Engineering an antibody Fv against a YbbR-like domain-containing protein

The target, a YbbR-like domain-containing protein from a Deltaproteobacteria bacterium: MEVVVTFEEEQITRQFEQVEVRAKDFKGAYTVSPQSVAIRLSGPKSMVEKLRLTLENVYLNLKGMSAGEHSVALLFNLPPEVKVLEQKPQRFRVRITKPSE

The starting Fv, with heavy (HC) and light (LC) chains each numbered sequentially: VH: EVQLVESGGGLVQPGGSLRLSCAASGFTFSNGSMHWVRQAPGKGLEWVASIYPRIGKTSYADSVKGRFTISADTSKNTAYLQMNSLRAEDTAVYYCARSPEYTGENDEEDDAFAYWGQGTLVTVSS VL: DIQMTQSPSSLSASVGDRVTITCRASQSILDVLAWYQQKPGKAPKLLIYSASKLQSGVPSRFSGSRSGTDFTLTISSLQPEDFATYYCQQYEDLFTFGQGTKVEIK

Backbone model:
Amino acid sequence: MEVVVTFEEEQITRQFEQVEVRAKDFKGAYTVSPQSVAIRLSGPKSMVEKLRLTLENVYLNLKGMSAGEHSVALLFNLPPEVKVLEQKPQRFRVRITKPSE
Amino acid sequence: EVQLVESGGGLVQPGGSLRLSCAASGFTFSNGSMHWVRQAPGKGLEWVASIYPRIGKTSYADSVKGRFTISADTSKNTAYLQMNSLRAEDTAVYYCARSPEYTGENDEEDDAFAYWGQGTLVTVSS
Amino acid sequence: DIQMTQSPSSLSASVGDRVTITCRASQSILDVLAWYQQKPGKAPKLLIYSASKLQSGVPSRFSGSRSGTDFTLTISSLQPEDFATYYCQQYEDLFTFGQGTKVEIK
């Protein structure tokens, strides 16, 4: 008779105070306000403890947008075990001066 | 056809708990946001909580923060609202609502509530 | 917090009238505003999103516009089925509804 004991990985929470906000894969010219975002994440210690948030993880998508002012939502690319508990602000004011071709 | 069906409403005493469900169909569940909106008798609409199932992001109105928890089970296409420490002022019809389905993996900006369920009544009374 | 001040709280109108409802945001929200219609005992229905874009299936007599932080829902020729309560909603930073405008038959 076999007894199996399973332990779940410790969950931790991390606060990222000033994550830079930029567009991913956009060749045009733009400005963004604010230029940073505060994010609170939770997930397995092995995934979150040493996590660095880069343009591959947190970004804006401006593809197909015309010149002018837009309110743009933030996009995430994170492992499914990692949850976004809090984000401030929710949207970013983007002024596109030269659209991408 | 998009459908949202709420369930779990009922009568509960102050300080009690209740769990609401919103069963969703007619779209890819993770490709949109889910929301709870309540309406007290004879009053206007009040946003309660939101979840973005793809990334697990949640947000709450100040009036419910710490007492209510929104969650989702993608395998069941269902969003939930766990309501604890209920108060008389929580008495309302609770609607679930949903954004339009995202058409690209990176696109969506408009979180207007395009689809609504029929609502479920929660009464908090001695 | 972004507050939405909706006016009037109620109005009476006749079939065929042009009806205008306004919302004011306490700060700039660009075009990030929706309008909803709600009939008694029914769920709200989305009419307008992004301040001026008509939701699919909504009659063209409904329109929305923005001037700065002031938003307007217009019904160009009121029909019997348009007697309802109307709500604006900002969705720029979390979500806030206006208090509603009840449109009643005169």

All structures and binding effects described here are inferred by computation, not observed.

Step 1. The starting design, our first baseline, receives HC p.Asp110Phe and LC p.Ser28Tyr. HC Asp110 grazes target Arg91, while LC Ser28 hydrogen-bonds to target Arg93. Computationally, the variant binds far less favorably than the baseline, which stays. No reliable pose emerges; the rings may crowd the arginines or displace useful polar groups.

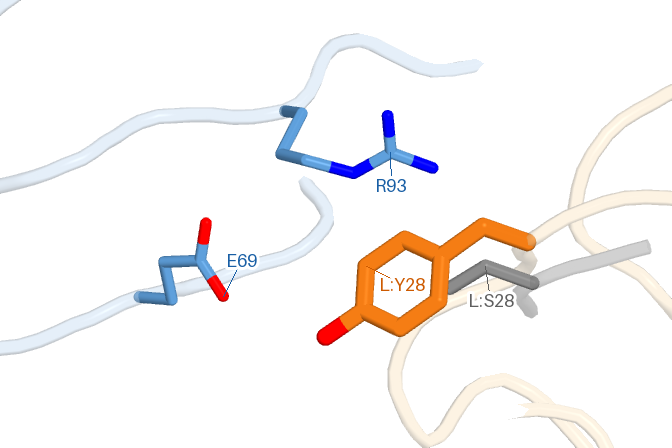
LC p.Ser28Tyr near target Glu69 and Arg93, with the old side chain gray, the new one orange and target residues blue. Only one of the repeated predictions is pictured each time, with dashes for its possible hydrogen bonds; the discussion ignores those that don't recur across predictions.

Step 2. HC p.Lys57Ser accompanies HC p.Asp110Tyr. Lys57, in CDR-H2, rests against target Val84 and hydrogen-bonds to Gln87 and Gln90; Asp110 only brushes target Arg91. The modelled interface binds worse, and both substitutions are dropped. The binder's placement is uncertain, but serine is probably too short to reproduce lysine's contacts.

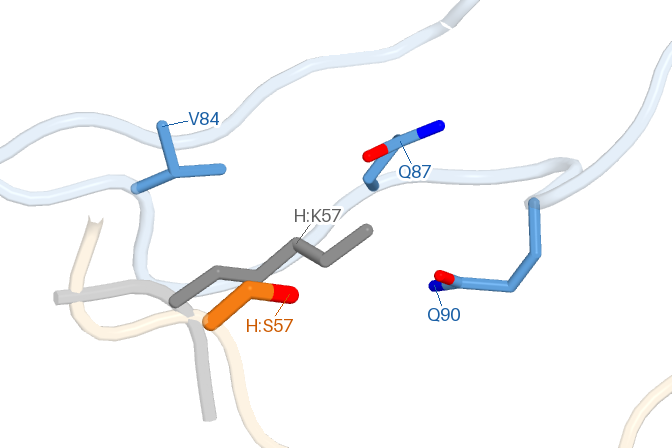
HC p.Lys57Ser with target Val84, Gln87 and Gln90.

Step 3. HC p.Lys57Thr alters the same contact with target Val84, Gln87 and Gln90, while LC p.Asp93Asn neutralizes a residue skimming Gln90. Predicted binding is much lower, so the baseline stands. No dependable pose results. Threonine also lacks lysine's reach, though the lost LC charge could contribute.

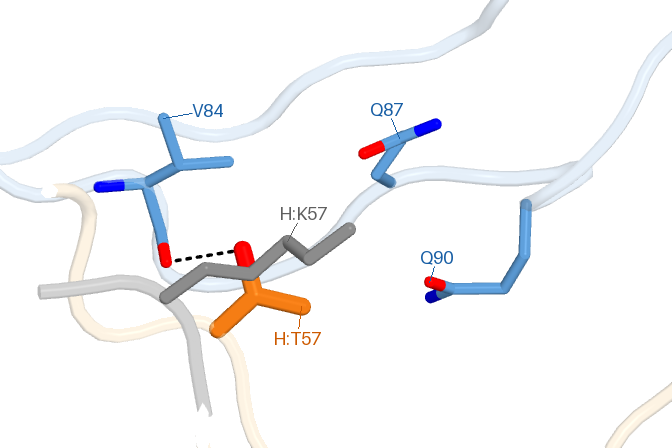
HC p.Lys57Thr with target Val84, Gln87 and Gln90.

Step 4. LC p.Ile29Lys and LC p.Asp93Ile replace residues in faint contact with target Arg93 and Gln90, respectively. The computed binding compares very poorly with the baseline, and neither is kept. The variant cannot be placed confidently. Such marginal contacts explain little, although lysine might disturb CDR-L1 or repel the target's arginine.

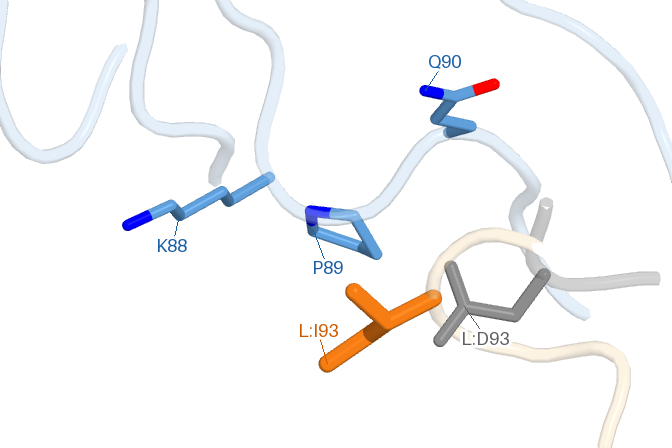
LC p.Asp93Ile with target Lys88, Pro89 and Gln90.

Step 5. HC p.Asp110Tyr, at the edge of target Arg91, joins LC p.Ser28Trp and LC p.Ile29Lys. LC Ser28 hydrogen-bonds to target Arg93, which LC Ile29 just reaches. The interface is predicted to bind far worse, and all three are discarded. The pose is unresolved; bulk and positive charge plausibly suit this arginine-bearing surface poorly.

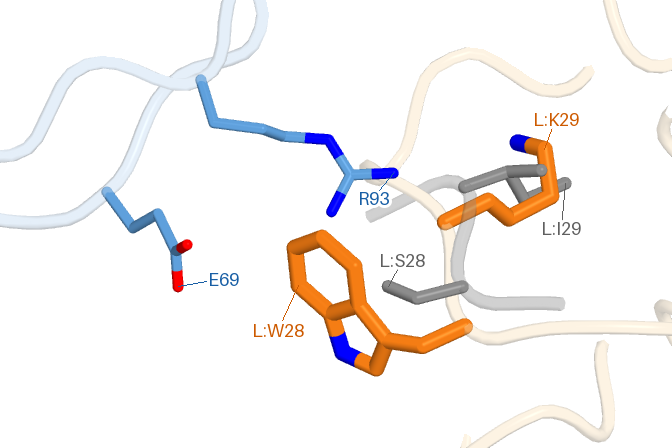
LC p.Ser28Trp and p.Ile29Lys overlaid on the baseline pose, with target Glu69 and Arg93.

Step 6. HC p.Gly56Asn and HC p.Asp111Asn each introduce an amide. Gly56 lies lightly against target Lys83 and Val84, and Asp111 against target Arg91. Predicted binding is higher, and this variant becomes the baseline. HC Asn56 hydrogen-bonds to the backbone of target Pro80, packs against Lys83 and forms a backbone-to-backbone hydrogen bond with Val84. HC Asn111 remains peripheral. Anchoring CDR-H2 to the target's strand is the likelier benefit, although the two changes are not separated.

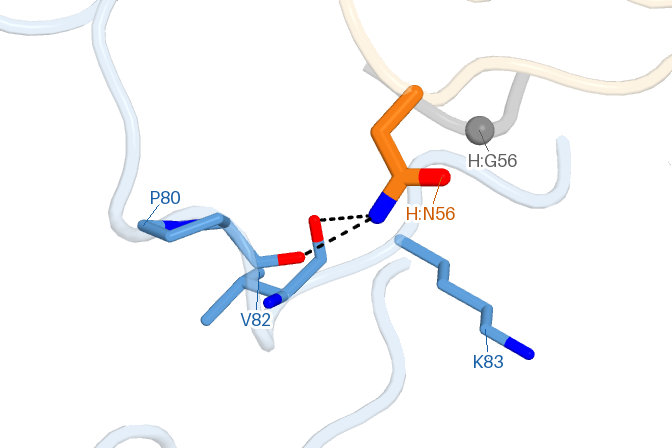
HC p.Gly56Asn with target Pro80, Val82 and Lys83.

Step 7. LC p.Ser28Asp is paired with LC p.Tyr91Thr. Ser28 hydrogen-bonds to target Arg93, and Tyr91 makes a backbone hydrogen bond with target Arg91. Computationally, the pair binds more favorably, and it enters the baseline. LC Asp28 forms a salt bridge with target Arg93, LC Thr91 keeps only a glancing contact, and HC Lys57 gains packing against target Gln87. The new charge pairing may outweigh the lost hydrogen bond.

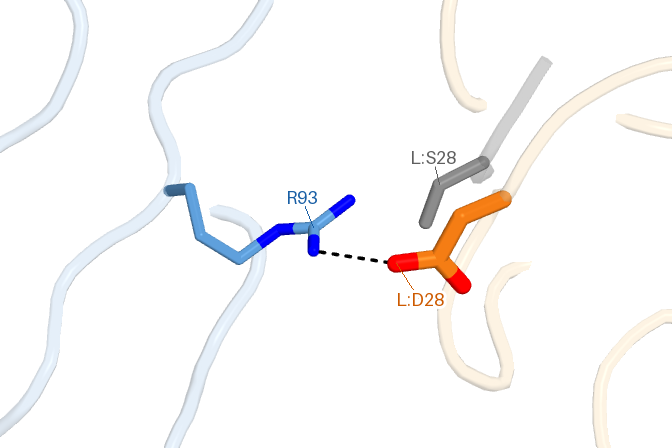
LC p.Ser28Asp with target Arg93.

Step 8. LC p.Asp28Tyr and LC p.Leu30Phe put rings into CDR-L1. Asp28 holds the salt bridge to target Arg93, and Leu30 nestles among target Glu69, His70, Ser71 and Arg93. The modelled interface binds much worse, leaving the baseline unchanged. There is no trustworthy pose. Tyrosine cannot supply the negative charge, and phenylalanine may fit less well than leucine.

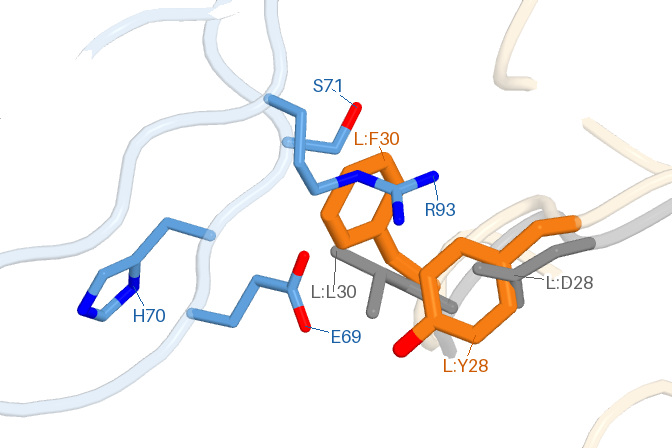
LC p.Leu30Phe and p.Asp28Tyr overlaid on the baseline pose, with target Glu69, His70, Ser71 and Arg93.

Step 9. HC p.Lys57Phe replaces the lysine spanning target Val84, Gln87 and Gln90, while LC p.Leu30Val shortens the leucine against target Glu69, His70, Ser71 and Arg93. Expected binding falls sharply, and the pair is set aside. No convincing placement is found. Phenylalanine lacks lysine's hydrogen-bonding tip, and valine may leave a gap.

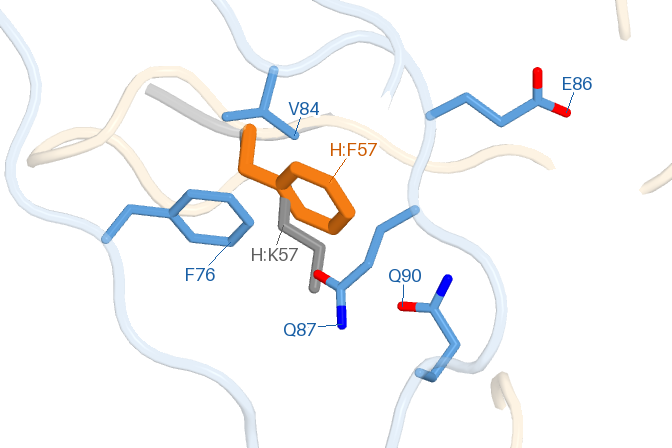
HC p.Lys57Phe overlaid on the baseline pose, with target Phe76, Val84, Glu86, Gln87 and Gln90.

Step 10. HC p.Lys57Asp reverses the charge facing target Val84, Gln87 and Gln90, and HC p.Glu108Thr trims a residue grazing target Ala73. Predicted binding is far less favorable than the baseline's, so neither is retained. The pose is again uncertain. Aspartate is short and could be repelled by nearby target Glu86. Every replacement tried at HC 57 removes a long, flexible hydrogen-bond donor, though always alongside another change.

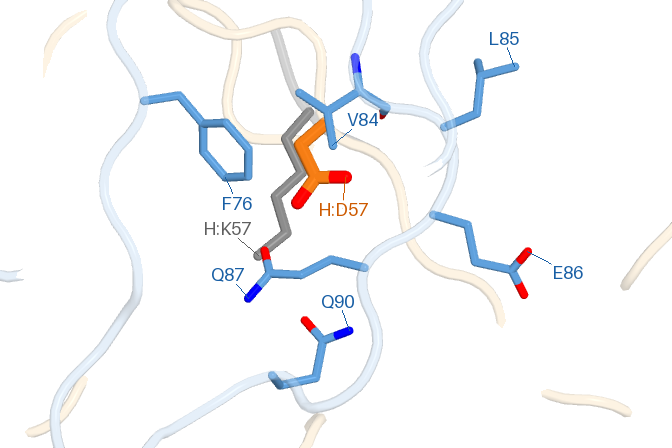
HC p.Lys57Asp overlaid on the baseline pose, with target Val84, Glu86, Gln87 and Gln90.

Step 11. HC p.Ile55Tyr, LC p.Ile29Leu and LC p.Val32Arg are made together. HC Ile55 packs against target Phe76; LC Ile29 brushes target Arg93, and LC Val32 now only skims target Ser71 and Arg91. The interface is predicted to bind better, and all three pass into the baseline. HC Tyr55 covers both target Leu75 and Phe76, plausibly burying more nonpolar surface. LC Arg32 packs against target Ser71 and Arg91 despite the neighboring like charge, while LC Leu29 stays marginal. Framework residue HC Lys65 gains a salt bridge to target Glu86, and HC Lys57 loses its packing against target Gln87.

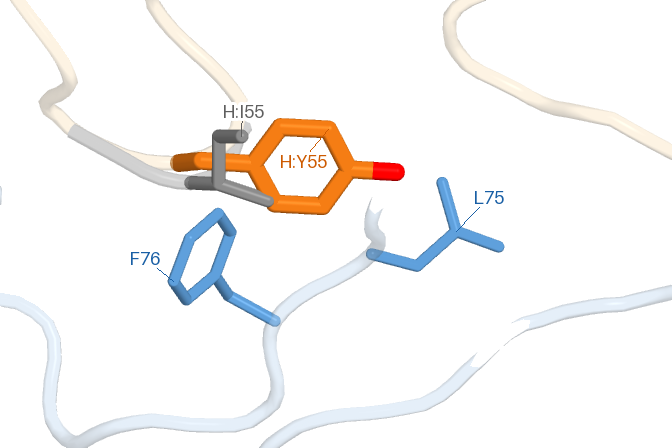
HC p.Ile55Tyr with target Leu75 and Phe76.

Step 12. LC p.Asp28Tyr and LC p.Glu92Gln replace the two acids that form salt bridges with target Arg93. Glu92 also hydrogen-bonds to target Ser71 and lies against Arg91. Computed binding is much lower, and the baseline holds. No reliable pose remains, probably because target Arg93 loses both of its counter-charges on the binder.

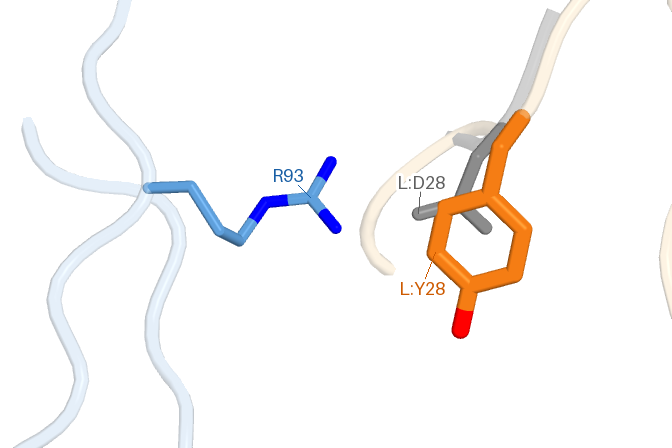
LC p.Asp28Tyr overlaid on the baseline pose, with target Arg93.

Step 13. HC p.Asn56Leu is combined with LC p.Arg32Ser. HC Asn56 engages target Pro80, Lys83 and Val84, and LC Arg32 leans on target Ser71 and Arg91. Computationally, the variant binds far less favorably, and it is dropped. HC Leu56 keeps only the backbone bond to target Val84, while LC Ser32 scarcely reaches its neighbors. LC Glu92 gains a salt bridge to target Arg91, but this and the relief of repulsion apparently cannot offset the lost hydrogen bond and packing.

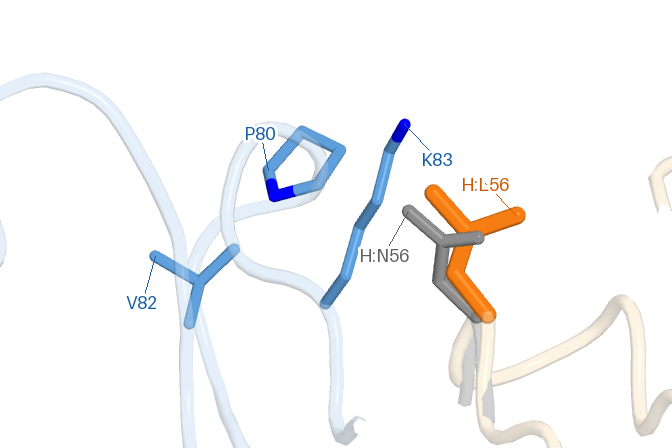
HC p.Asn56Leu with target Pro80, Val82 and Lys83.

Step 14. HC p.Tyr55Trp enlarges the ring on target Leu75 and Phe76, and HC p.Glu108Phe replaces a side chain now resting on target Ala73. The modelled interface binds far worse, so the baseline is kept. The complex has no well-defined pose. Either ring could be too bulky for its site.

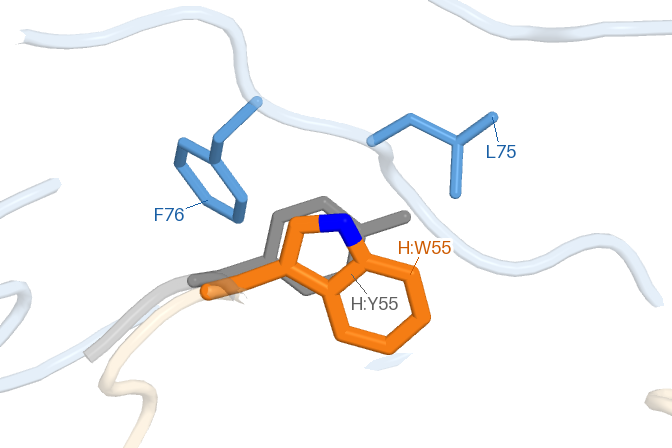
HC p.Tyr55Trp overlaid on the baseline pose, with target Leu75 and Phe76.

Step 15. HC p.Thr58Lys accompanies HC p.Asn106Leu. Thr58 shares a backbone-to-backbone hydrogen bond with target Val84, and Asn106 lightly touches target Asn61, Met65 and Leu75. Predicted binding drops steeply, and neither substitution is carried forward. The binder shifts, with neither new residue in steady contact. HC Tyr55 leaves target Leu75, and HC Asn56 loses its bonds to target Pro80 and Val84, suggesting that the CDR-H2 contacts depend on one another.

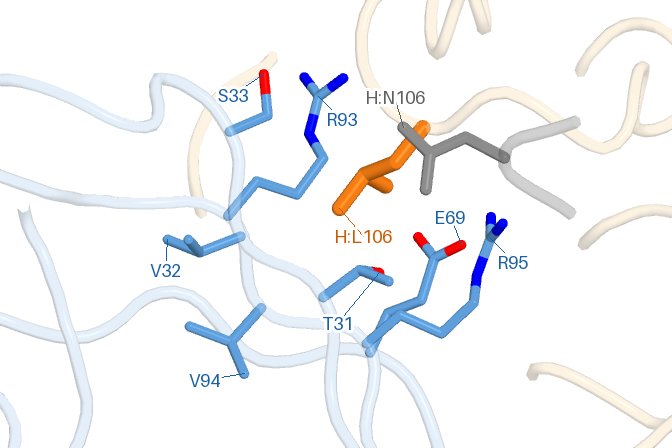
HC p.Asn106Leu, with the baseline binder overlaid on the variant's pose, near target Thr31, Val32, Ser33, Glu69 and Arg93.

Step 16. HC p.Tyr55Arg replaces the ring on target Leu75 and Phe76, and LC p.Leu30Phe enlarges the residue against target Glu69, His70, Ser71 and Arg93. The computed binding compares very unfavorably with the baseline, which remains. LC Phe30 keeps the same partners, but HC Arg55 merely skims the nonpolar patch, and HC Glu105 loses a backbone hydrogen bond with target Asn61. A charged group probably covers this patch poorly, though phenylalanine may share the cost.

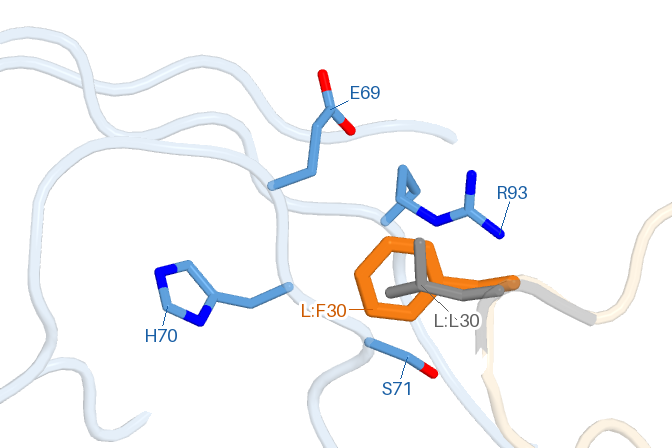
LC p.Leu30Phe with target Glu69, His70, Ser71 and Arg93.

Step 17. HC p.Tyr55Ile and LC p.Leu29Ile restore two starting residues. HC Tyr55 spans target Leu75 and Phe76, while LC Leu29 grazes target Arg93. The interface is predicted to bind much worse, and the baseline stays. HC Ile55 packs against target Phe76 alone, and LC Ile29 is as marginal as leucine. LC Arg32 therefore does not reproduce the gain of step 11 by itself; the contacts point to tyrosine, without excluding an effect of LC Leu29 on loop shape.

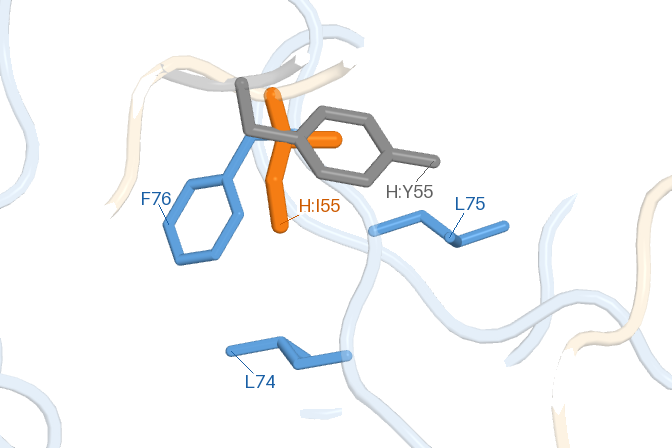
HC p.Tyr55Ile with target Leu74, Leu75 and Phe76.

The best design is the baseline from step 11, predicted to bind far better than the start and with a confidently modelled interface. It carries HC p.Ile55Tyr, p.Gly56Asn and p.Asp111Asn, together with LC p.Ser28Asp, p.Ile29Leu, p.Val32Arg and p.Tyr91Thr.

Its sequence: VH: EVQLVESGGGLVQPGGSLRLSCAASGFTFSNGSMHWVRQAPGKGLEWVASIYPRYNKTSYADSVKGRFTISADTSKNTAYLQMNSLRAEDTAVYYCARSPEYTGENDEEDNAFAYWGQGTLVTVSS VL: DIQMTQSPSSLSASVGDRVTITCRASQDLLDRLAWYQQKPGKAPKLLIYSASKLQSGVPSRFSGSRSGTDFTLTISSLQPEDFATYYCQQTEDLFTFGQGTKVEIK

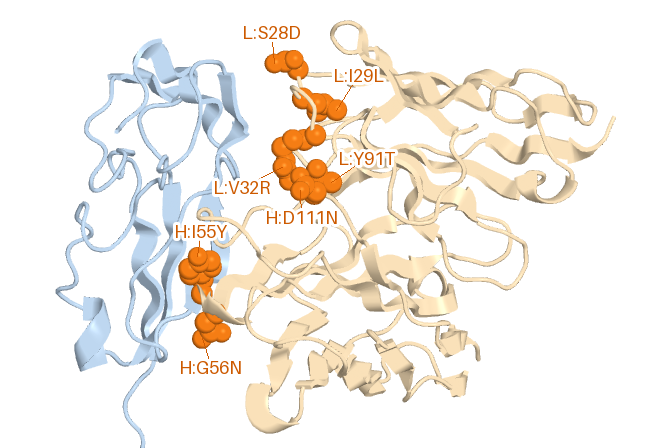
The whole final complex, with the target pale blue, the binder pale orange and side chains that differ from the start as orange spheres.

The predictions favor two main contact regions, although every step changes several residues, so individual preferences are inferences. In CDR-H2, they favor tyrosine at HC 55 over target Leu75 and Phe76, a small amide at HC 56 to reach the backbone of target Pro80, and a long lysine at HC 57 for target Val84 and Gln87. The backbones of HC Asn56 and Thr58 pair with target Val84. HC Lys65, Glu105 and Glu108 add support at target Glu86, Asn61 and Lys63, and Ala73, respectively.

On the light chain, the predictions favor acids at LC 28 and 92 around target Arg93, with leucine at LC 30 against target Glu69, His70 and Ser71. A long side chain at LC 32 reaches target Ser71 and Arg91, and LC Leu94 rests on target Gln90. They disfavor variants that remove those acids, replace HC Lys57, put lysine at LC 29 or HC 58, or place rings at LC 28, LC 30, HC 108 or HC 110. At HC 55, isoleucine, tryptophan and arginine all appear less suitable than tyrosine.